# Nanobody substitutions against an anti-anti-sigma factor

The target is an anti-anti-sigma factor from Geodermatophilus, possibly one domain of it.

Target sequence: MTAHPEDVRPLPGSMTVRDEGDGPVLCLRGEVDTEVATRFKQRQGRTPLLVDAIDAAGVSFLSSTALSILARCVEAAFAVGRRPVLRASSPIVERMLQLSGLQDDFDRPPGTSGRSEPPN

Starting nanobody, numbered sequentially: QVQLQESGGGLVQPGGSLRLSCAASGTISNLKTAGWYRQAPGKERELVASIVGIDIINYAESVEGRFTISRDNVKNTLYLQMNSLKPEDTAMYYCRDLRRNSWGQGTQVTVSS

Predicted complex (target, then binder):
């Protein structure tokens, strides 16, 4: 019994919270489709999504479900008198934020993006 | 700054409905990111429903399917339609402009048990 090459599934995108010592960072990579975002919501539960930063430099697709999770980050930060930090981004993420009216609700530190996306 | 005035609370039997309103005045904003919170006696204030940005809506799990949040940008008013009310929905309900961190005074909702 041999495995066929067509049995290899492409890896999905990812959406995870990583502890970077300074606090939690929401990391998005690749095609963050509805299934990826829904699985993240199920793992996160009802806990407010208060993160120190969001890293979305590697995102090539952002579902509306994933966008709603970013909106929850805005809501959670605003609830404690802070603004969410979009540490790194990509063109598709910026367009989706613009279309949803959220682009001005994130702080974007200058000169900290590395090679992921140029700052505006 | 924005000033927020809630209305529409009251006493209702289980299974009943209420519609809460939150009128914003003195405003330089349009309630772009705003929501309803509630606080029952002895409990922490909790989010019930929010509109974030243009149309991203979130509900607490306990109210999803029963409550509907909406916003009238012409009247600068936020609404909460509450259907199928249960005794556990009894609380003081607060409107909040999240971008300005402004709260209304609250309106009491009491569902008799």
């Amino acid at each position: 019994m041999t495995a066929h090459p067509e049995d290899v599934r492409p890896l999905p995108g990812s959406m995870t919270v990583r502890d970077e010592g300074d606090g939690p960072v929401l990391c998005l990579r690749g095609e963050v489709d509805t299934e990826v975002a829904t699985r993240f919501k199920q793992r996160q539960g009802r806990t407010p999504l208060l993160v120190d930063a969001i890293d979305a430099a590697g995102v090539s697709f952002l579902s509306s479900t994933a966008l709603s999770i970013l909106a929850r980050c805005v809501e959670a930060a605003f609830a404690v008198g802070r603004r969410p930090v979009l540490r790194a981004s990509s063109p598709i993420v910026e367009r989706m934020l613009q279309l949803s009216g959220l682009q001005d609700d994130f702080d974007r530190p200058p000169g900290t993006s590395g090679r992921s996306e140029p700052p505006n | 700054q924005v000033q927020l005035q809630e209305s529409g609370g009251g006493l209702v039997q289980p299974g009943g409905s209420l519609r809460l309103s939150c009128a914003a005045s003195g405003t330089i904003s349009n309630l772009k990111t705003a929501g309803w919170y509630r606080q029952a006696p002895g409990k922490e204030r909790e989010l019930v429903a929010s509109i974030v940005g243009i149309d991203i809506i979130n509900y607490a799990e306990s109210v999803e399917g029963r409550f509907t949040i909406s916003r009238d940008n012409v009247k600068n008013t936020l609404y909460l339609q509450m259907n199928s009310l249960k005794p556990e929905d009894t609380a003081m309900y607060y409107c909040r402009d999240l971008r300005r961190n402004s709260w209304g005074q609250g309106t009491q909702v009491t569902v008799s048990s």

All structures here, and all verdicts on whether binding improves, weakens or holds, are computed rather than measured.

## G53R

Problem. What happens when glycine in the binder's CDR2 becomes arginine?

Solution. The calculation strongly disfavors this mutant. G53 only grazes target S100, G101 and L102, and with arginine no reliable complex is predicted. There is probably too little room for a long side chain. The starting sequence remains the working design.

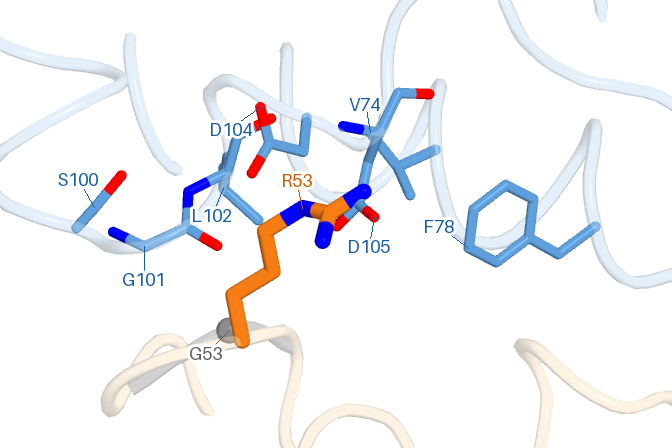
G53R laid onto the earlier pose near target S100, G101 and L102, with the old side chain gray, the new one orange and target residues blue. In every panel, a dashed line is a polar contact in that particular model; the text goes by what most predictions agree on, which may be fewer bonds.

## S50R

Problem. How does arginine fare in place of the small CDR2 serine?

Solution. It is strongly disfavored and is dropped. S50 hydrogen-bonds to target E75, whereas the mutant cannot be placed on the target with confidence. Arginine complements glutamate in charge, but may be too long to fit here.

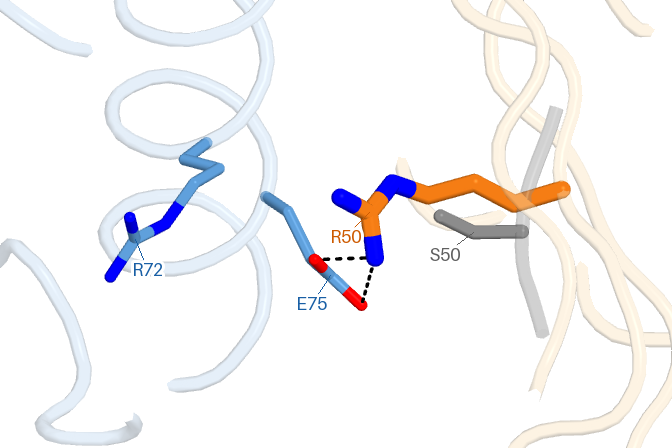
S50R with target R72 and E75.

## L98Y

Problem. What does exchanging this CDR3 leucine for tyrosine do?

Solution. The calculation weighs heavily against it, so leucine stays. L98 rests against target F78 and A79, a nonpolar helical surface. Tyrosine yields no dependable binding geometry, perhaps because its rigid ring is harder to accommodate.

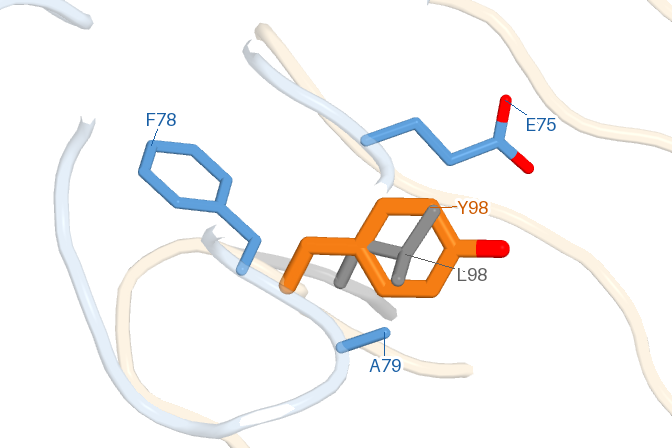
L98Y with target E75, F78 and A79.

## I54H

Problem. What follows when a CDR2 isoleucine becomes histidine?

Solution. The mutant is favored and becomes the working design. Like isoleucine, H54 lies against target S100 and G101 and makes a backbone-to-backbone hydrogen bond with S100. It adds a hydrogen bond to the backbone of target L99. A polar ring plausibly suits the exposed backbone at this helix end, though the new bond need not explain the gain.

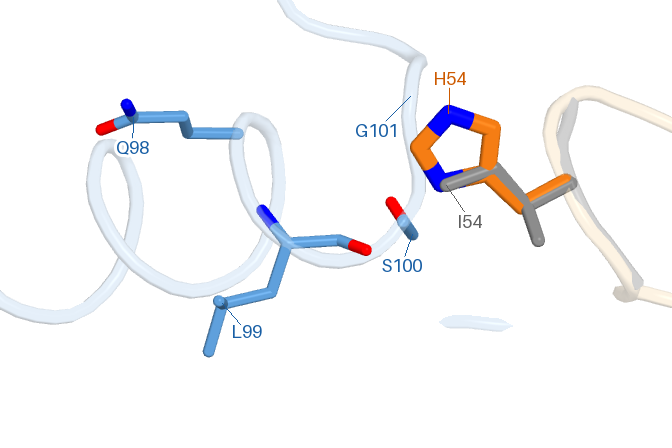
I54H with target Q98, L99, S100 and G101.

## V52H

Problem. How does histidine compare with valine at this CDR2 position?

Solution. The calculation disfavors it, and valine is kept. V52 touches target A71 and V74; histidine retains both and reaches L102. Binder Y37 gains a hydrogen bond to target E75, and N58 one to the S68 backbone. However, the binder loses its S50 bond to E75, its T33 contact with F78 and its I56 contact with A71. A larger, polar ring on this hydrophobic patch seems to displace its neighbors.

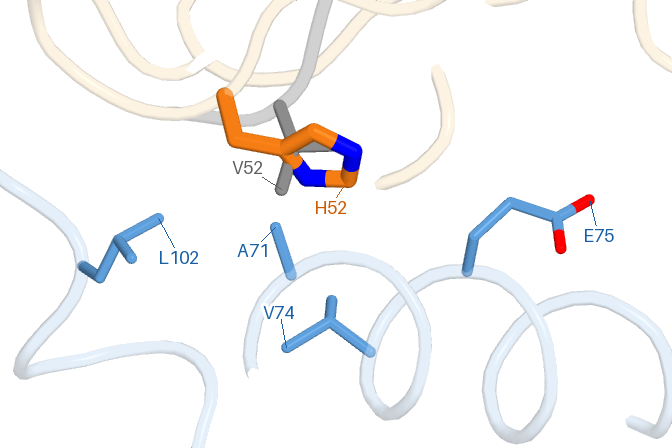
V52H with target A71, V74, E75 and L102.

## T33V

Problem. What is the effect of replacing a CDR1 threonine with the similarly shaped valine?

Solution. This substitution is favored and joins I54H in the working design. T33 touches target F78, while valine touches both F78 and V74, and binder V52 now reaches target L102. Trading a hydroxyl for a methyl probably makes a better match to these nonpolar residues without adding bulk.

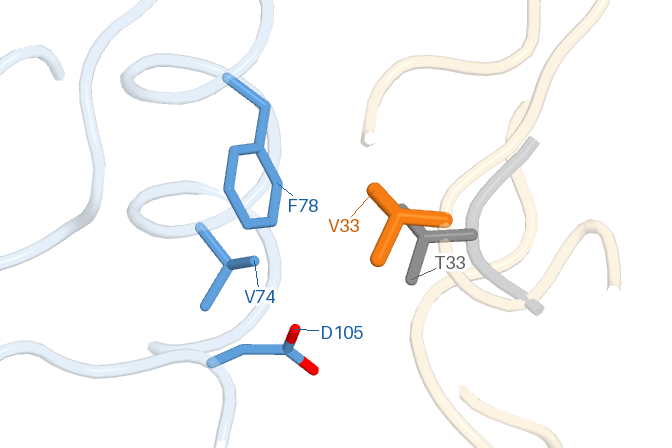
T33V with target V74, F78 and D105.

## S50R with V33 and H54 present

Problem. How does arginine at binder position 50 fare in this background?

Solution. Again the calculation strongly disfavors it. Serine's hydrogen bond to target E75 gives way to an uncertain complex, suggesting that the intervening substitutions have not made room for arginine. S50 stays.

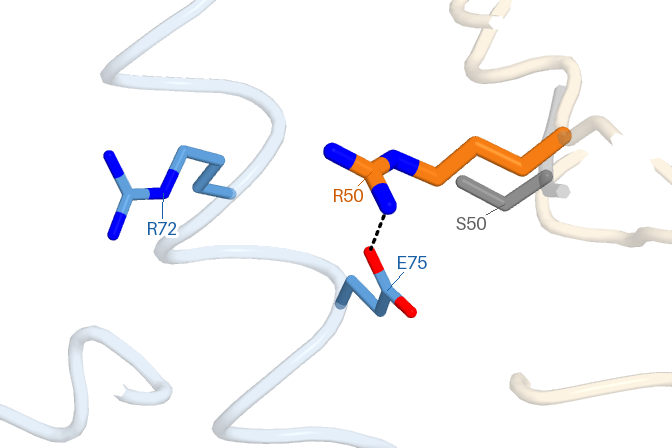
S50R in the updated background, with target R72 and E75.

## K32E

Problem. What does reversing the charge of this CDR1 lysine do?

Solution. The mutant is disfavored and set aside. K32 has no persistent target contact, and glutamate merely brushes target G101. Binder R99 gains a hydrogen bond to the G101 backbone, while V52 loses contact with target V74. A negative charge may be unwelcome near target D105, but the contacts do not establish this.

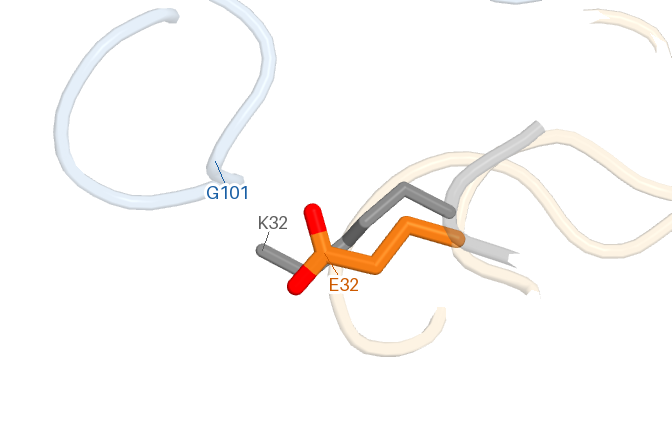
K32E with target G101.

## L98P

Problem. How does the binder respond to proline at this CDR3 position?

Solution. Proline is strongly disfavored, so L98 remains. Leucine now lies against target E75, F78 and A79, but the mutant has no trustworthy placement. Proline shortens the side chain's reach and constrains the backbone, either of which could upset the fit.

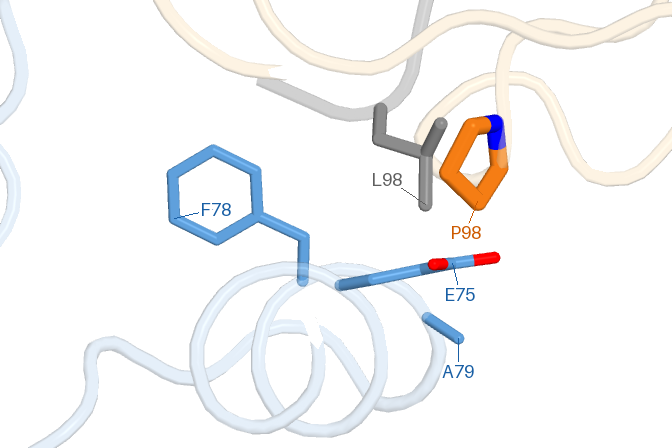
L98P with target E75, F78 and A79.

## V33H

Problem. What happens when the CDR1 valine becomes histidine?

Solution. The calculation disfavors the change, leaving V33 in place. Histidine keeps valine's contacts with target V74 and F78 and hydrogen-bonds to D105. Binder K32 also gains a salt bridge with D105 and a bond to the G101 backbone. Yet binder V52, L98 and E61 lose contact with target L102, F78 and R46, respectively. The added polar bonds apparently do not repay the disturbed packing.

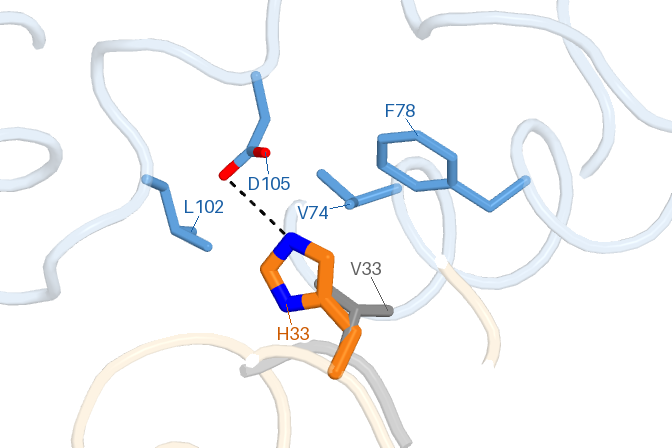
V33H with target V74, F78, L102 and D105.

## K32T

Problem. How does a short, neutral threonine compare with the CDR1 lysine?

Solution. It is disfavored, and lysine is retained. Neither side chain holds a steady contact with the target, so the contacts do not explain the result. Threonine and glutamate both remove a positive charge, which may matter near target D105.

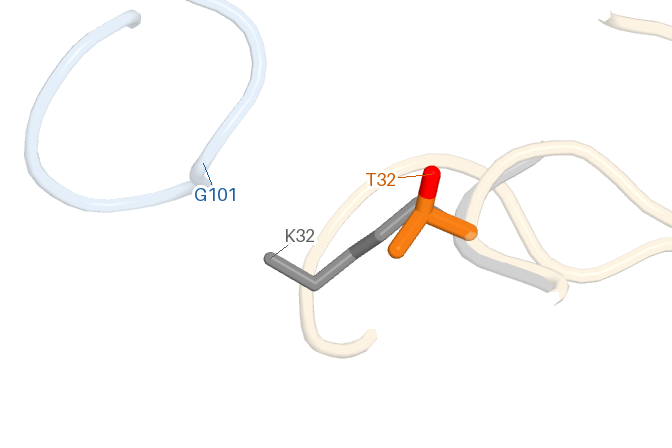
K32T with target G101.

## H54Y

Problem. What comes of swapping the CDR2 histidine for tyrosine?

Solution. The calculation is essentially indifferent, and H54 stays. Tyrosine replaces the hydrogen bond to target L99 with packing against it, keeping the S100 backbone bond and the S100 and G101 contacts. Binder K32 gains a bond to the target's G101 backbone and a salt bridge with D105, which binder R99 also presses against. These gains may offset the lost bond, or that bond may matter little.

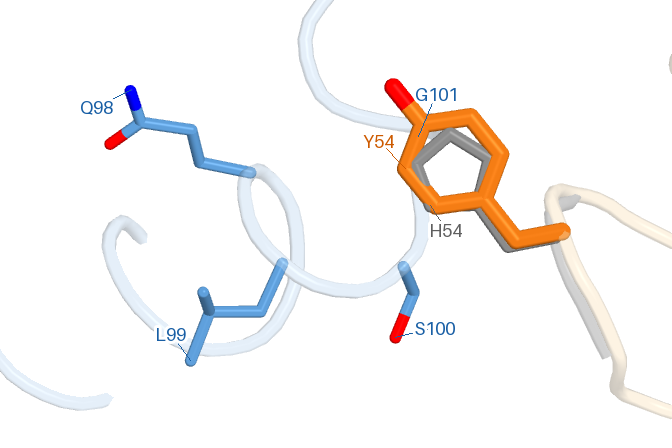
H54Y with target Q98, L99, S100 and G101.

## N58F

Problem. What does phenylalanine do in place of this CDR2 asparagine?

Solution. Favored by the calculation, N58F enters the working design. Asparagine only skims target R72 and E75, whereas phenylalanine settles against S68, A71 and R72. Its broad ring probably covers helix surface that the smaller amide leaves open, and aromatic rings sit well alongside arginine.

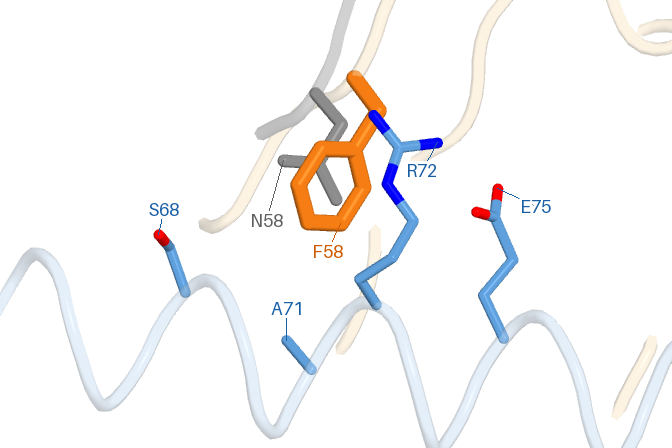
N58F with target S68, A71, R72 and E75.

## S50K

Problem. How does lysine fare at binder position 50?

Solution. The calculation strongly disfavors it, and serine is kept. In place of a complex with S50 bonded to target E75, there is no credible predicted arrangement. As with arginine, opposite charge seems unable to compensate for excess length.

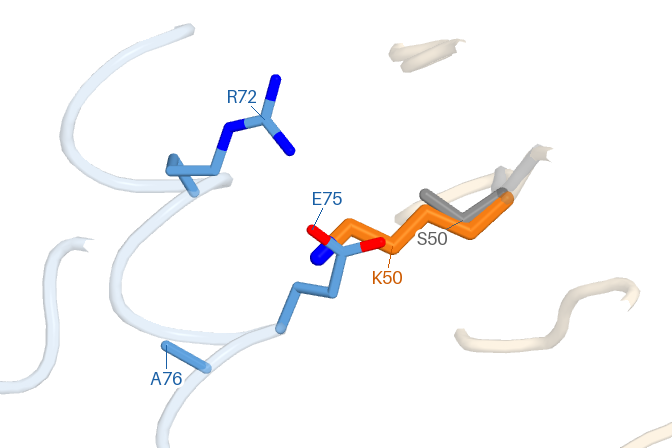
S50K laid onto the earlier pose, with target R72, E75 and A76.

## H54V

Problem. What happens when the CDR2 histidine shrinks to valine?

Solution. The mutant is neither favored nor disfavored, so histidine remains. Valine loses the bond to target L99 and the G101 contact, but still touches S100 and keeps the backbone bond to it. The L99 bond therefore looks dispensable, and the contacts leave isoleucine's poorer showing unexplained.

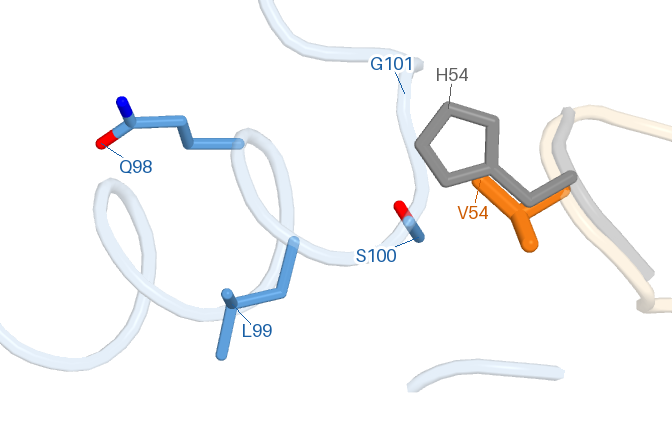
H54V with target Q98, L99, S100 and G101.

## R99Q

Problem. What is the effect of turning this CDR3 arginine into neutral glutamine?

Solution. The calculation finds little difference, and R99 is retained. Both residues lie against target F78, and arginine's salt bridge with D105 becomes a hydrogen bond. Binder K32 gains a salt bridge with D105 and a bond to the G101 backbone, so it may take over the charge pairing.

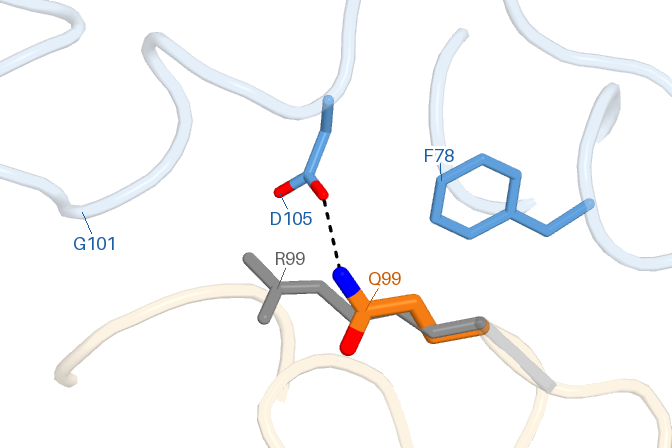
R99Q with target F78, G101 and D105.

## G53L

Problem. How does an uncharged leucine fare in place of the CDR2 glycine?

Solution. It is strongly disfavored, and G53 stays. Glycine lightly touches target S100 and L102; with leucine, the complex cannot be modelled confidently. Since arginine behaves similarly, the likely obstacle is bulk, or a backbone shape that needs glycine.

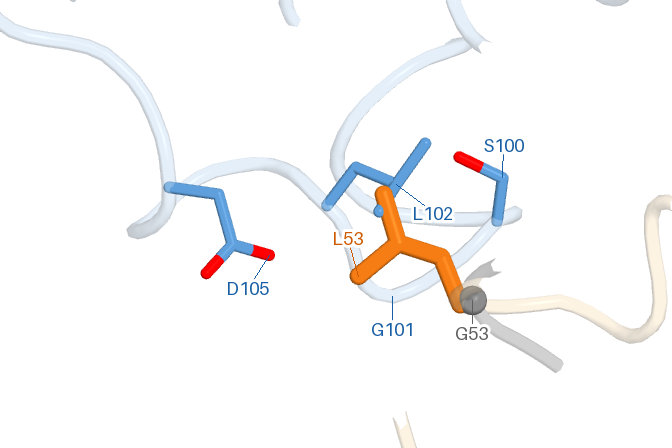
G53L laid onto the earlier pose, with target S100, G101, L102 and D105.

## L98A

Problem. What follows from trimming the CDR3 leucine to alanine?

Solution. The calculation comes out strongly against this mutant, which is discarded. Of leucine's contacts with target E75, F78 and A79, alanine keeps only F78. Binder R96 also leaves A79, moving its hydrogen bond to the F78 backbone. Leucine's volume appears to fill this spot and help position the loop.

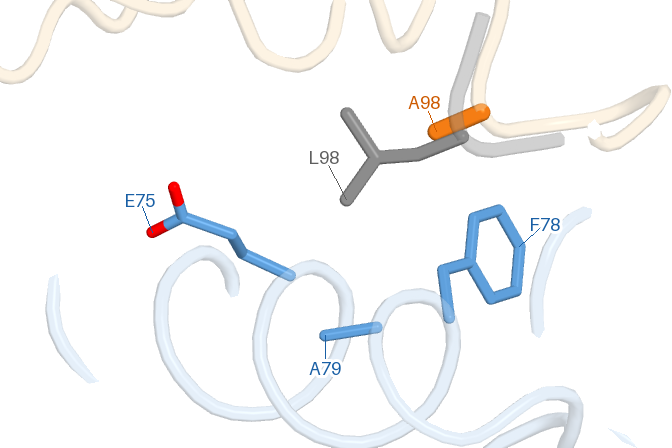
L98A with target E75, F78 and A79.

## L98Y with V33, H54 and F58 present

Problem. How does tyrosine at binder position 98 fare in this background?

Solution. It is disfavored, though less severely than before, and L98 stays. Tyrosine keeps leucine's contacts with target E75, F78 and A79 and adds a hydrogen bond to E75. The contacts alone do not explain the loss; leucine's shape may simply fit better.

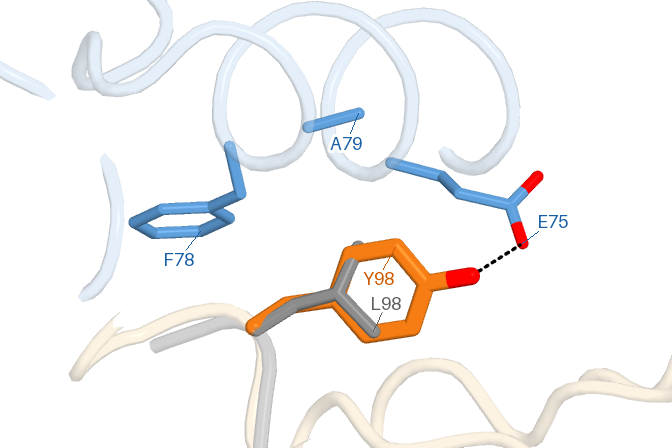
L98Y in the updated background, with target E75, F78 and A79.

## The final design

The best design carries T33V, I54H and N58F, and the calculation strongly favors it over the start. Its interface is predicted with confidence.

Final sequence: QVQLQESGGGLVQPGGSLRLSCAASGTISNLKVAGWYRQAPGKERELVASIVGHDIIFYAESVEGRFTISRDNVKNTLYLQMNSLKPEDTAMYYCRDLRRNSWGQGTQVTVSS

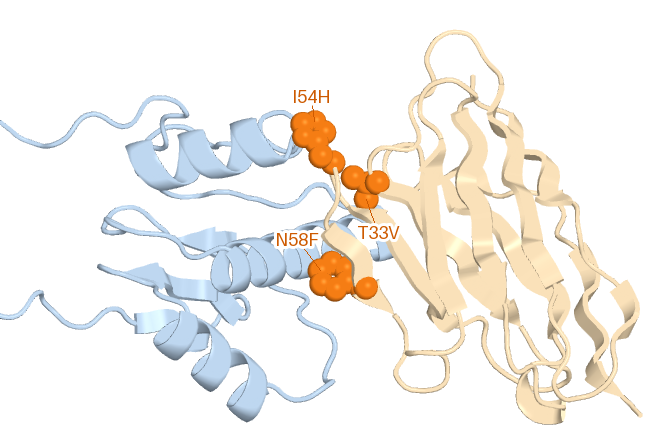
The final complex, with the target pale blue, the binder pale orange and side chains that differ from the start as orange spheres.

## What this target wants from a binder

The predictions favor close nonpolar coverage of the target helix from L67 to A79. On the binder, that means compact valines at 33 and 52, near target F78 and V74, phenylalanine at 58 against S68, A71 and R72, and leucine at 98 against E75, F78 and A79. Binder I56 adds to this coverage, though it is never varied.

Around these, the predictions favor a small serine at 50 bonded to target E75, glycine at 53 and lysine at 32. Position 54 makes a backbone bond to target S100 and accepts histidine, tyrosine or valine, while 99 accepts arginine or glutamine facing D105. The final model also pairs binder R96 with the target's A79 backbone and binder E61 with target R46, both untested.

The calculation argues against long cations at binder position 50, bulk at 53, histidine at 33 or 52, glutamate or threonine at 32, and alanine, proline or tyrosine at 98. Extra hydrogen bonds do not reliably improve predicted binding, especially when they come at the expense of packing.